# Shaping a minibinder for biotin carboxyl carrier protein

The target was the biotin carboxyl carrier protein of bacterial acetyl-CoA carboxylase. The surface covered by the binder had two parts: a helix and strand near the target's N terminus, and a group of strands and loops in its C-terminal half. Both offered exposed backbone alongside nonpolar and charged side chains.

Target sequence: MWKDKLKEVIYILENSDINEIEVRFWFRKIKVTKKPPIINSDISNLSPNIVTSSPDQPTISKEKEDVIAPKEDANTFTVRSPMPGTFYSSPDPDSDSFIHINDSLNEGDTMCIVEAMKIMNEIQCERSGTVKEILVEDGNPVEFDQPLFILNCSS

Starting 65-residue minibinder: GYYYYVPAYYEVYRRDGVWYVAFYARRGGLYVRVLFEVGEERPSFYEVWRRYRESLRVFYPLFNQ

All structures and outcomes here were computed, and none was confirmed by experiment. Each mutant was made from the best design so far and compared with it, and its substitutions were carried forward only if it ranked better.

## 1. Leucine 35 to valine, tyrosine 52 to glutamate

Leu35, in the binder's third strand, made backbone hydrogen bonds with target Asn19 and Glu20. Tyr52, in the binder's helix, lay against target Met120, Asn121 and Glu122 and hydrogen-bonded to the backbone there. The mutant ranked worse and could not be placed reliably. Putting a carboxylate near target Glu122 in place of a ring was a plausible cause, though the valine may have contributed.

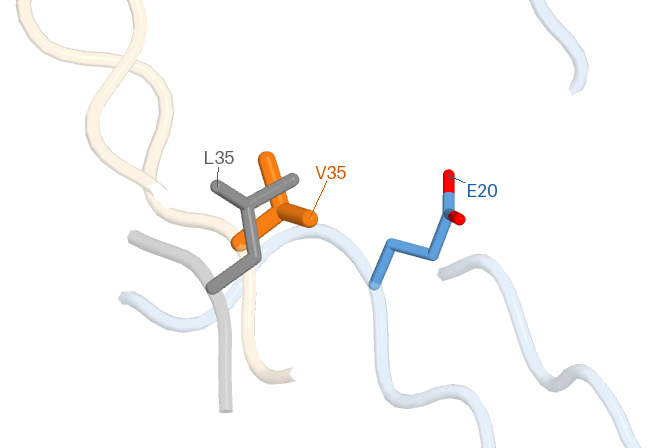
Leucine 35 to valine beside target Glu20, with the old side chain gray, the new one orange and target residues blue. Only one of the repeated predictions is pictured each time, with dashes for its possible hydrogen bonds; the text counts only contacts that most of the models share.

## 2. Valine 48 to isoleucine, tyrosine 52 to phenylalanine

Binder Val48 sat a helical turn from Tyr52, and both touched target Met120. The ranking hardly moved. Ile48 only grazed that methionine, while Phe52 kept contact with target Met120 and Glu122 without the hydrogen bonds. This suggested that the ring mattered more than its hydroxyl.

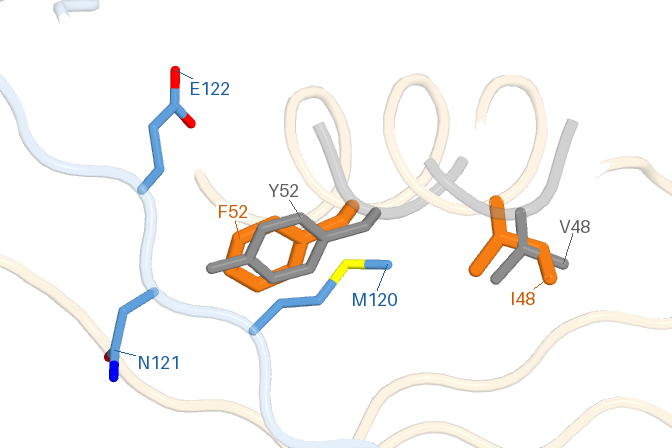
Tyrosine 52 to phenylalanine and valine 48 to isoleucine, with target Met120, Asn121 and Glu122.

## 3. Tyrosine 4 to histidine, proline 61 to isoleucine

Tyr4, in the binder's opening loop, touched target Glu107 and Glu126 and paired with the backbone of Gln124. Pro61, late in the binder's helix, rested on target Glu8. This mutant ranked better, and both substitutions were kept.

His4 merely brushed target Gln124, but Ile61 spread across Lys5, Glu8, Val9 and Ile12 of the target helix. A branched nonpolar side chain suits that surface, and removing proline can regularize a helix. Ile61 was thus a plausible contributor, although neither change was tested alone.

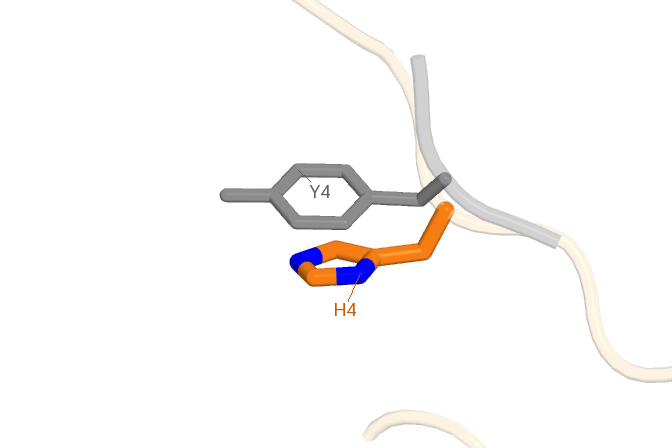
Tyrosine 4 to histidine, with the old binder laid onto the new pose and no target residue near enough to draw.

## 4. Alanine 8 to aspartate, tyrosine 10 to lysine

In the binder's first strand, Ala8 lightly touched target Lys118, Ile119 and Met120. Tyr10 hydrogen-bonded to target Glu115, paired with the backbone of Lys118 and leaned on Met120. The pair ranked worse, leaving no trustworthy pose. Two new charges may have suited this partly nonpolar edge poorly, especially with the ring gone.

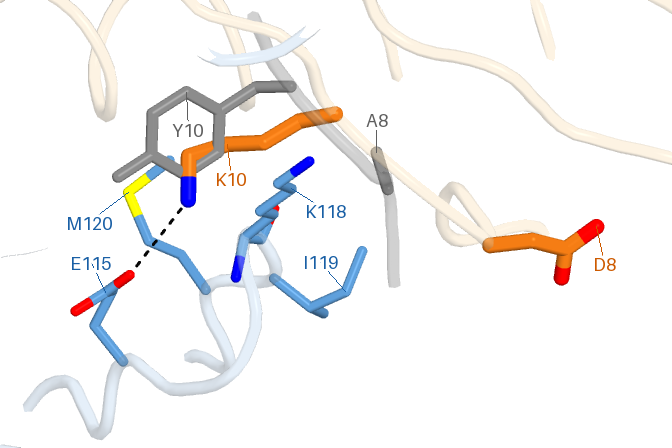
Tyrosine 10 to lysine and alanine 8 to aspartate, with target Glu115, Lys118, Ile119 and Met120.

## 5. Arginine 53 to glycine, leucine 62 to phenylalanine

On the binder's helix, Arg53 formed a salt bridge with target Glu122, and Leu62 met target Trp2, Lys5 and Val9. The result ranked worse, and its position on the target was uncertain. Glycine could not keep the salt bridge and tends to loosen helices, either of which might explain the decline.

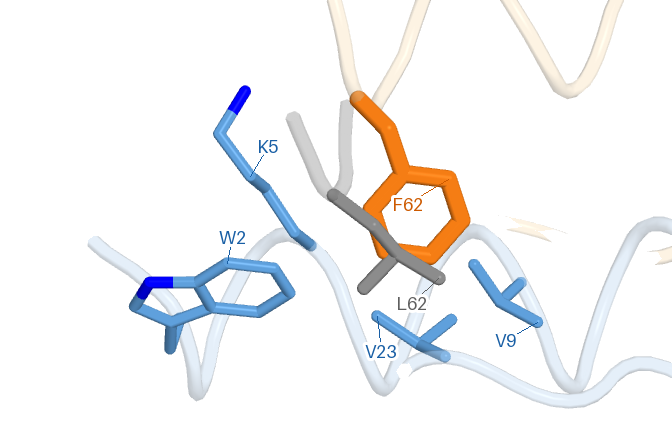
Leucine 62 to phenylalanine, with target Trp2, Lys5, Val9 and Val23.

## 6. Arginine 15 to glutamine, tyrosine 46 to histidine

Arg15, in the binder's first strand, had no lasting target contact, while helical Tyr46 touched target Pro91. The mutant ranked about the same. Gln15 stayed off the interface, and His46 reached target Pro91, Asp92 and Pro93. Touching more of this loop brought no evident benefit.

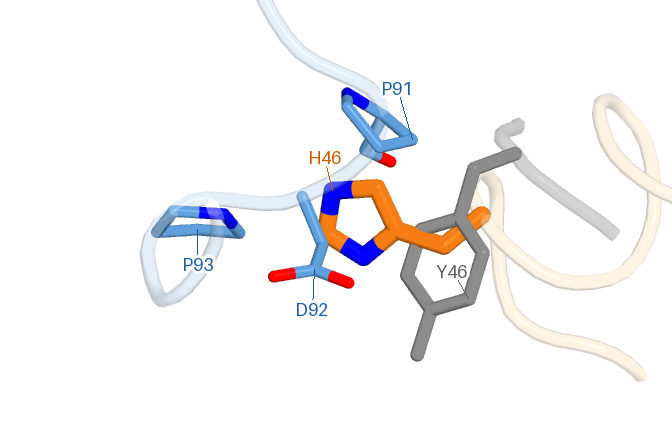
Tyrosine 46 to histidine, with target Pro91, Asp92 and Pro93.

## 7. Tryptophan 49 to arginine, leucine 62 to phenylalanine

Trp49, on the binder's helix, covered target Pro91, Phe98, Ile113 and Met120, while Leu62 sat against target Trp2 and Val9. The ranking stayed level.

Arg49 lay along target Tyr88, Ile113 and Met120 and hydrogen-bonded to the backbone of Ser90 and Pro91, so its long chain and polar tip perhaps compensated for the ring. Phe62 extended to target Val23. Its tolerance here pointed to the glycine as the likelier problem in mutant 5.

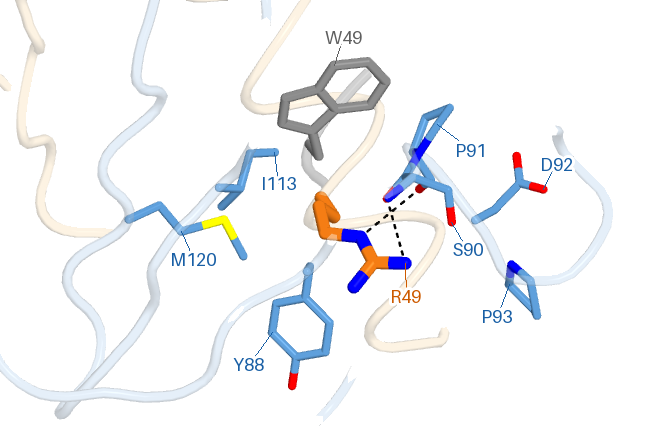
Tryptophan 49 to arginine, with target residues including Tyr88, Ser90, Pro91, Ile113 and Met120.

## 8. Glutamate 11 to glutamine, valine 34 to lysine

Binder Glu11, in the first strand, made no regular contact, whereas Val34, in the third, nestled against target Ile18. This mutant ranked far worse, and no dependable complex emerged. A lysine forced against a nonpolar partner probably cost much, though an effect of Gln11 on the binder's fold could not be excluded.

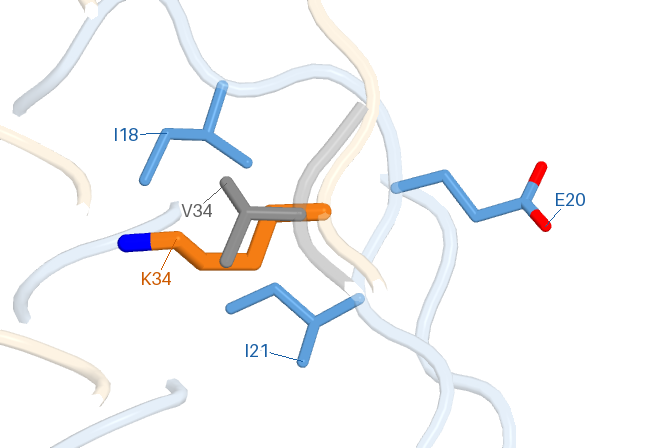
Valine 34 to lysine, with target Ile18, Glu20 and Ile21.

## 9. Tyrosine 24 to valine, tyrosine 46 to histidine

Tyr24, in the binder's second strand, only skimmed target Gln57, and Tyr46 rested on target Pro91. No clear change in rank followed. Val24 made no consistent contact, and His46 touched target Pro91 and Asp92. Histidine again seemed an adequate replacement at position 46.

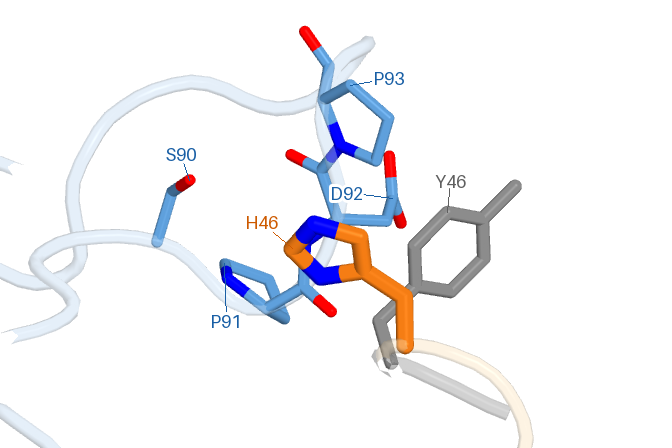
Tyrosine 46 to histidine, with target Ser90, Pro91, Asp92 and Pro93.

## 10. Phenylalanine 36 to glutamate, phenylalanine 45 to tyrosine

Phe36, in the binder's third strand, lay over target Asp17 and Ile18. Phe45, early in its helix, met target Tyr88 and Met120. Together the substitutions ranked worse, with the binding arrangement unresolved. Repulsion between the new glutamate and target Asp17 was a reasonable guess, but the tyrosine's effect was not separated.

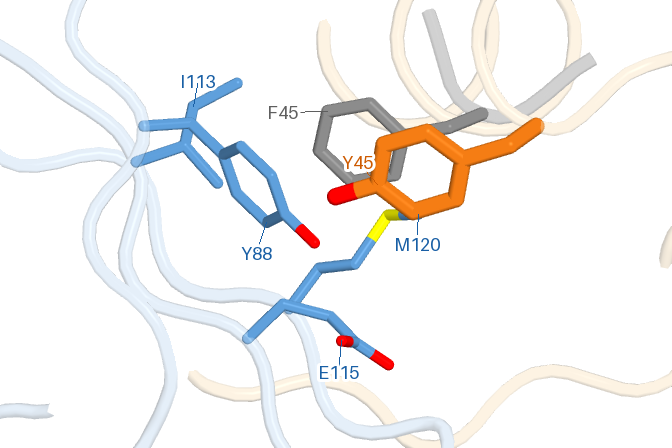
Phenylalanine 45 to tyrosine, with target Tyr88, Ile113, Glu115 and Met120.

## 11. Phenylalanine 45 to leucine, glutamine 65 to tyrosine

Binder Phe45 contacted target Tyr88 and Met120, and the terminal Gln65 scarcely reached target Lys5. The mutant ranked alongside the best design so far. Leu45 kept both partners, while Tyr65 found no stable one. Position 45 apparently did not require an aromatic ring.

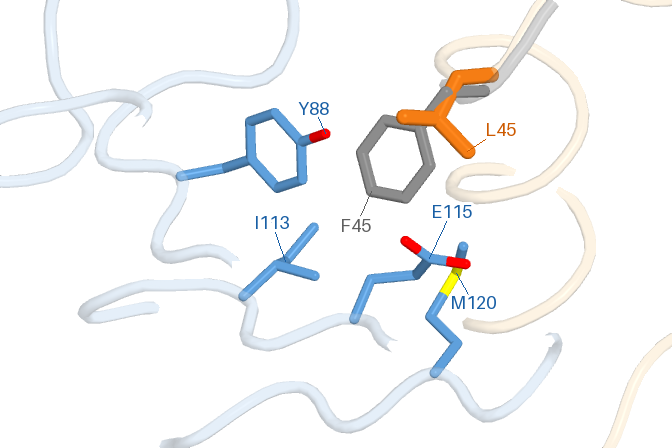
Phenylalanine 45 to leucine, with target Tyr88, Ile113, Glu115 and Met120.

## 12. Phenylalanine 36 to glutamate, arginine 53 to leucine

Binder Phe36 covered target Asp17 and Ile18, and Arg53 paired with the charge of target Glu122. Replacing them gave a design that ranked worse. Glu36 kept the same neighbors, placing acid beside acid, and Leu53 traded the salt bridge for contact with target Phe98 and Ile113. Either could have hurt, although both mutants containing Glu36 had now fallen behind.

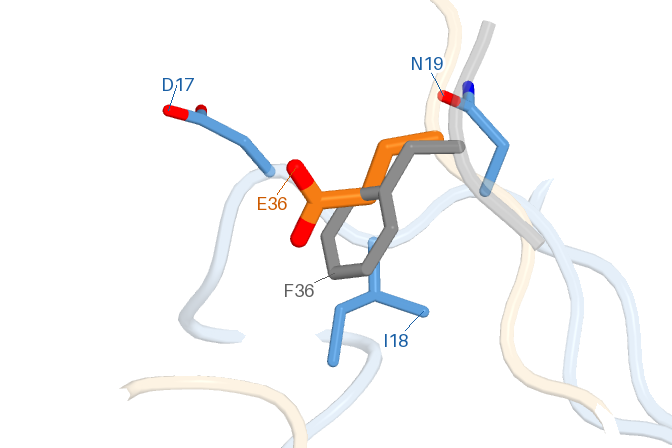
Phenylalanine 36 to glutamate, with target Asp17, Ile18 and Asn19.

## 13. Tyrosine 5 to leucine, arginine 33 to lysine

Tyr5, in the binder's opening loop, touched target Asn121. Arg33, in its third strand, made a salt bridge with target Glu20 and paired with the backbone of Glu22. The rank was essentially unchanged. Leu5 lost steady contact and Lys33 retained only the backbone pairing, suggesting that both side-chain interactions were dispensable.

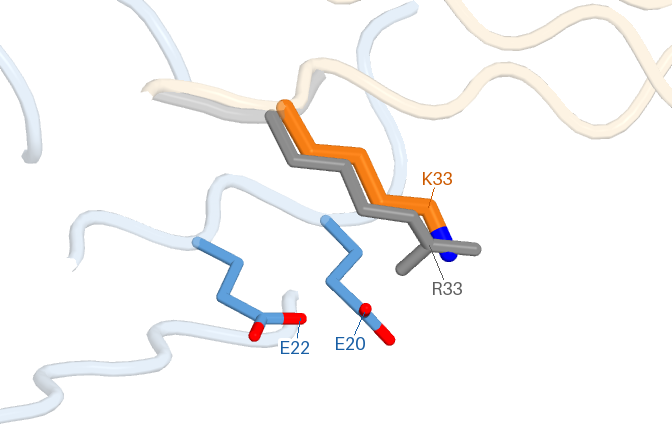
Arginine 33 to lysine, with target Glu20 and Glu22.

## 14. Tyrosine 3 to glutamate, alanine 8 to phenylalanine

Both binder residues made only glancing contacts, loop residue Tyr3 with target Gln124 and Ala8 with target Lys118 through Met120. The mutant ranked worse and yielded no reliable placement. Such faint contacts explained little. Since both larger replacements of Ala8 accompanied a decline, space at that strand edge may have been limited.

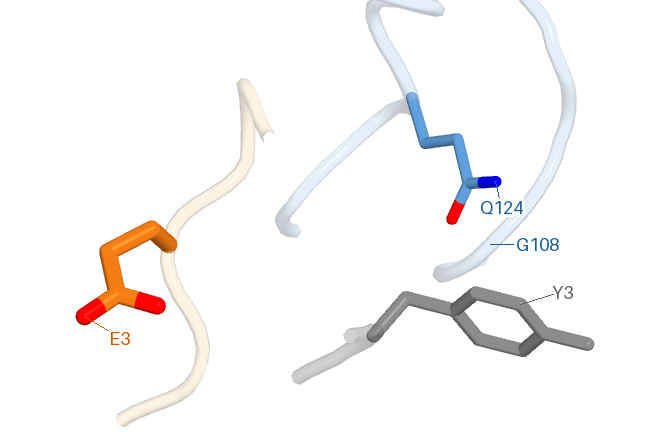
Tyrosine 3 to glutamate, with the mutant laid onto the earlier design's pose near target Gly108 and Gln124.

## 15. Glycine 29 to glutamine, phenylalanine 45 to arginine

Gly29, in the loop before the binder's third strand, brushed target Arg24, Phe25 and Trp26. Phe45 still met target Tyr88 and Met120. Ranking better, this mutant became the best design so far.

Gln29 lay against target Trp26 and formed a backbone hydrogen bond with it, apparently lengthening the strand pairing. Arg45 kept contact with target Tyr88 and brought positive charge near target Glu115. Either or both could have helped.

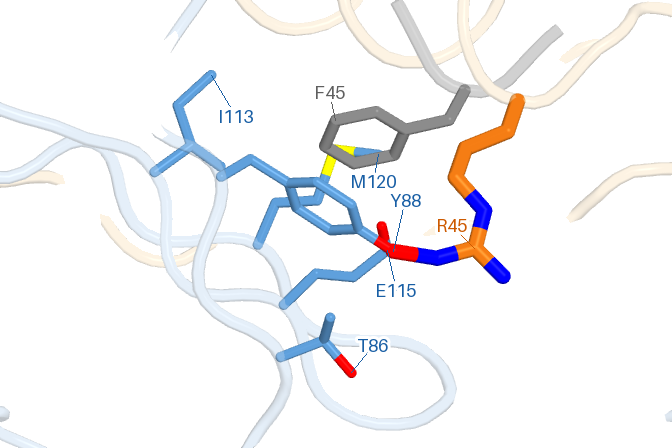
Phenylalanine 45 to arginine, with target Thr86, Tyr88, Ile113, Glu115 and Met120.

## 16. Tyrosine 3 to asparagine, leucine 35 to methionine

Binder Tyr3 now touched target Val79 and Glu126 and hydrogen-bonded to the backbone of Thr78 and Arg80. Leu35 paired with target Asn19 and Glu20. The mutant ranked neither better nor worse. Asn3 kept just a faint contact with target Glu126, so the ring seemed inessential. Met35 preserved the backbone pairing.

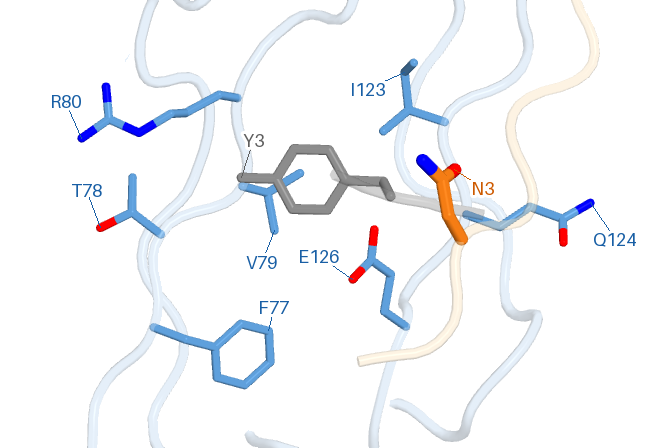
Tyrosine 3 to asparagine, with target residues including Thr78, Val79, Arg80 and Glu126.

## 17. Valine 18 to arginine, arginine 53 to histidine

Val18, in the binder's second strand, had no persistent target contact, and Arg53 held its salt bridge with target Glu122. This mutant ranked far better, and both substitutions were carried forward.

His53 pressed against target Glu122 and hydrogen-bonded to it. The binder shifted, and its Tyr2 gained contacts with target Phe77, Glu126 and Arg127. A compact polar ring may have allowed a closer fit. Arg18 remained off the interface, but might have acted through the binder's fold.

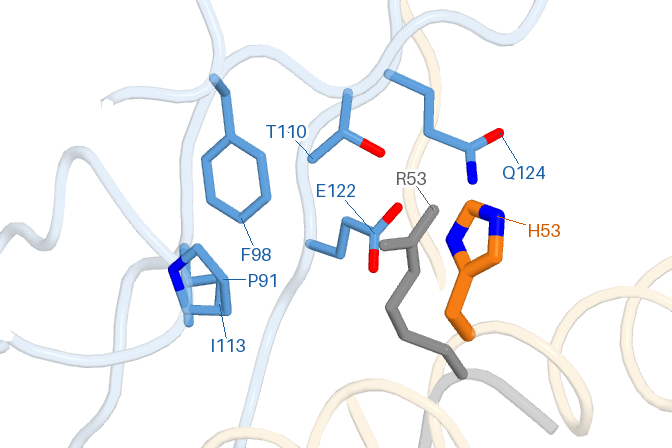
Arginine 53 to histidine, with target residues including Phe98, Thr110, Ile113 and Glu122.

## 18. Phenylalanine 36 to tyrosine, leucine 56 to alanine

Binder Phe36 sat on target Asp17 and Ile18, and helical Leu56 on target Glu122. The combination ranked far worse. Tyr36 kept its neighbors, but Ala56 lost contact and the binder moved. Trp49 lost a hydrogen bond to target Glu122, while binder Tyr3 and Tyr9 left target Ile123 and Ile119, respectively. Leucine's bulk may have braced the interface, though the added hydroxyl could also have interfered.

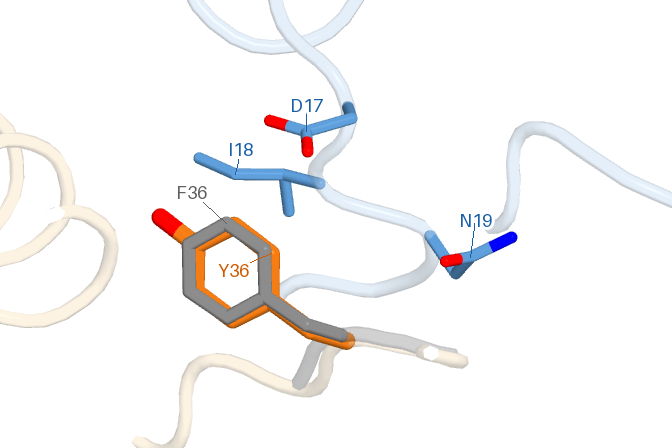
Phenylalanine 36 to tyrosine, with target Asp17, Ile18 and Asn19.

## 19. Histidine 4 to lysine, tyrosine 31 to arginine

Binder His4 by now held target Gln124 through backbone and side-chain hydrogen bonds. Tyr31, in the third strand, paired with and lay against target Arg24. The mutant ranked worse.

In a shifted pose, Lys4 touched target Glu126 instead, and binder Tyr2 lost the contacts gained in mutant 17. Arg31 kept its backbone pairing but set positive charge beside target Arg24. Lost hydrogen bonds and repulsion were both plausible causes.

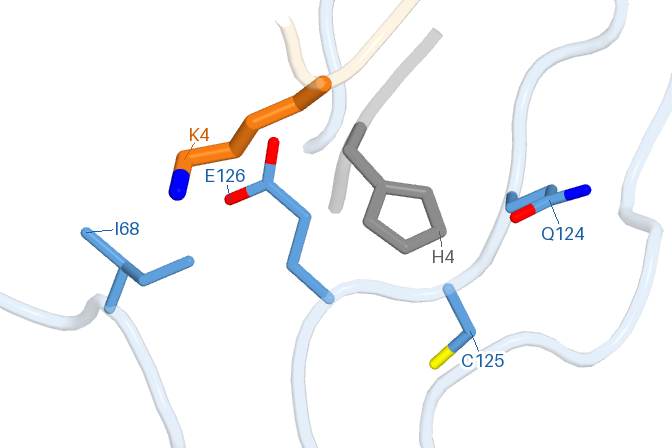
Histidine 4 to lysine, with target Ile68, Gln124, Cys125 and Glu126.

## What this target wants from a binder

Mutant 17 was the overall best, ranking far better than the start, with a confidently predicted interface. It carried the new residues His4, Arg18, Gln29, Arg45, His53 and Ile61.

Final sequence: GYYHYVPAYYEVYRRDGRWYVAFYARRGQLYVRVLFEVGEERPSRYEVWRRYHESLRVFYILFNQ

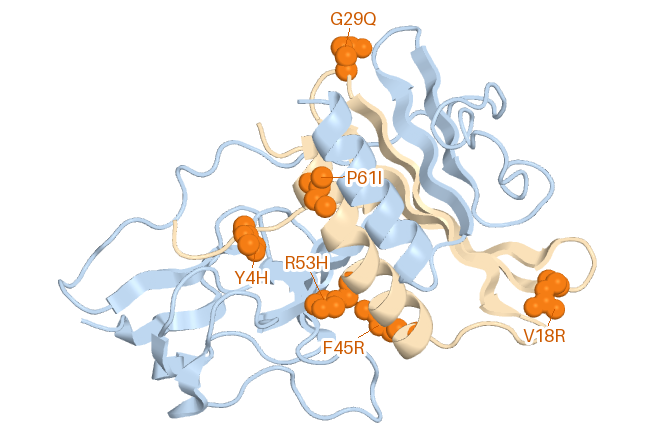
The whole final complex, with the target pale blue, the binder pale orange and side chains that differ from the start as orange spheres.

The predictions favored backbone pairing with both parts of the site. Binder residues 29 to 35 ran along target Asn19 to Trp26, with nonpolar Val34 and Phe36 over target Ile18. Binder positions 2, 4, 8 and 10 paired with target Glu126, Gln124, Met120 and Lys118, with histidine at 4, a small residue at 8 and tyrosine at 10 in the leading design.

On the binder's helix, they favored an aromatic ring at 52, a compact hydrogen-bonding residue at 53 and leucine at 56, all around target Glu122, plus nonpolar residues at 61 and 62 against the target helix. Positions 45 and 49 accepted arginine, and Arg45 ultimately formed a salt bridge with target Glu115.

The predictions argued against charges at binder positions 34, 36 and 52, larger residues at 8, loss of the polar contact at 53, a shortened side chain at 56 and positive charge facing target Arg24. Because substitutions always came in pairs, each of these preferences remained an inference.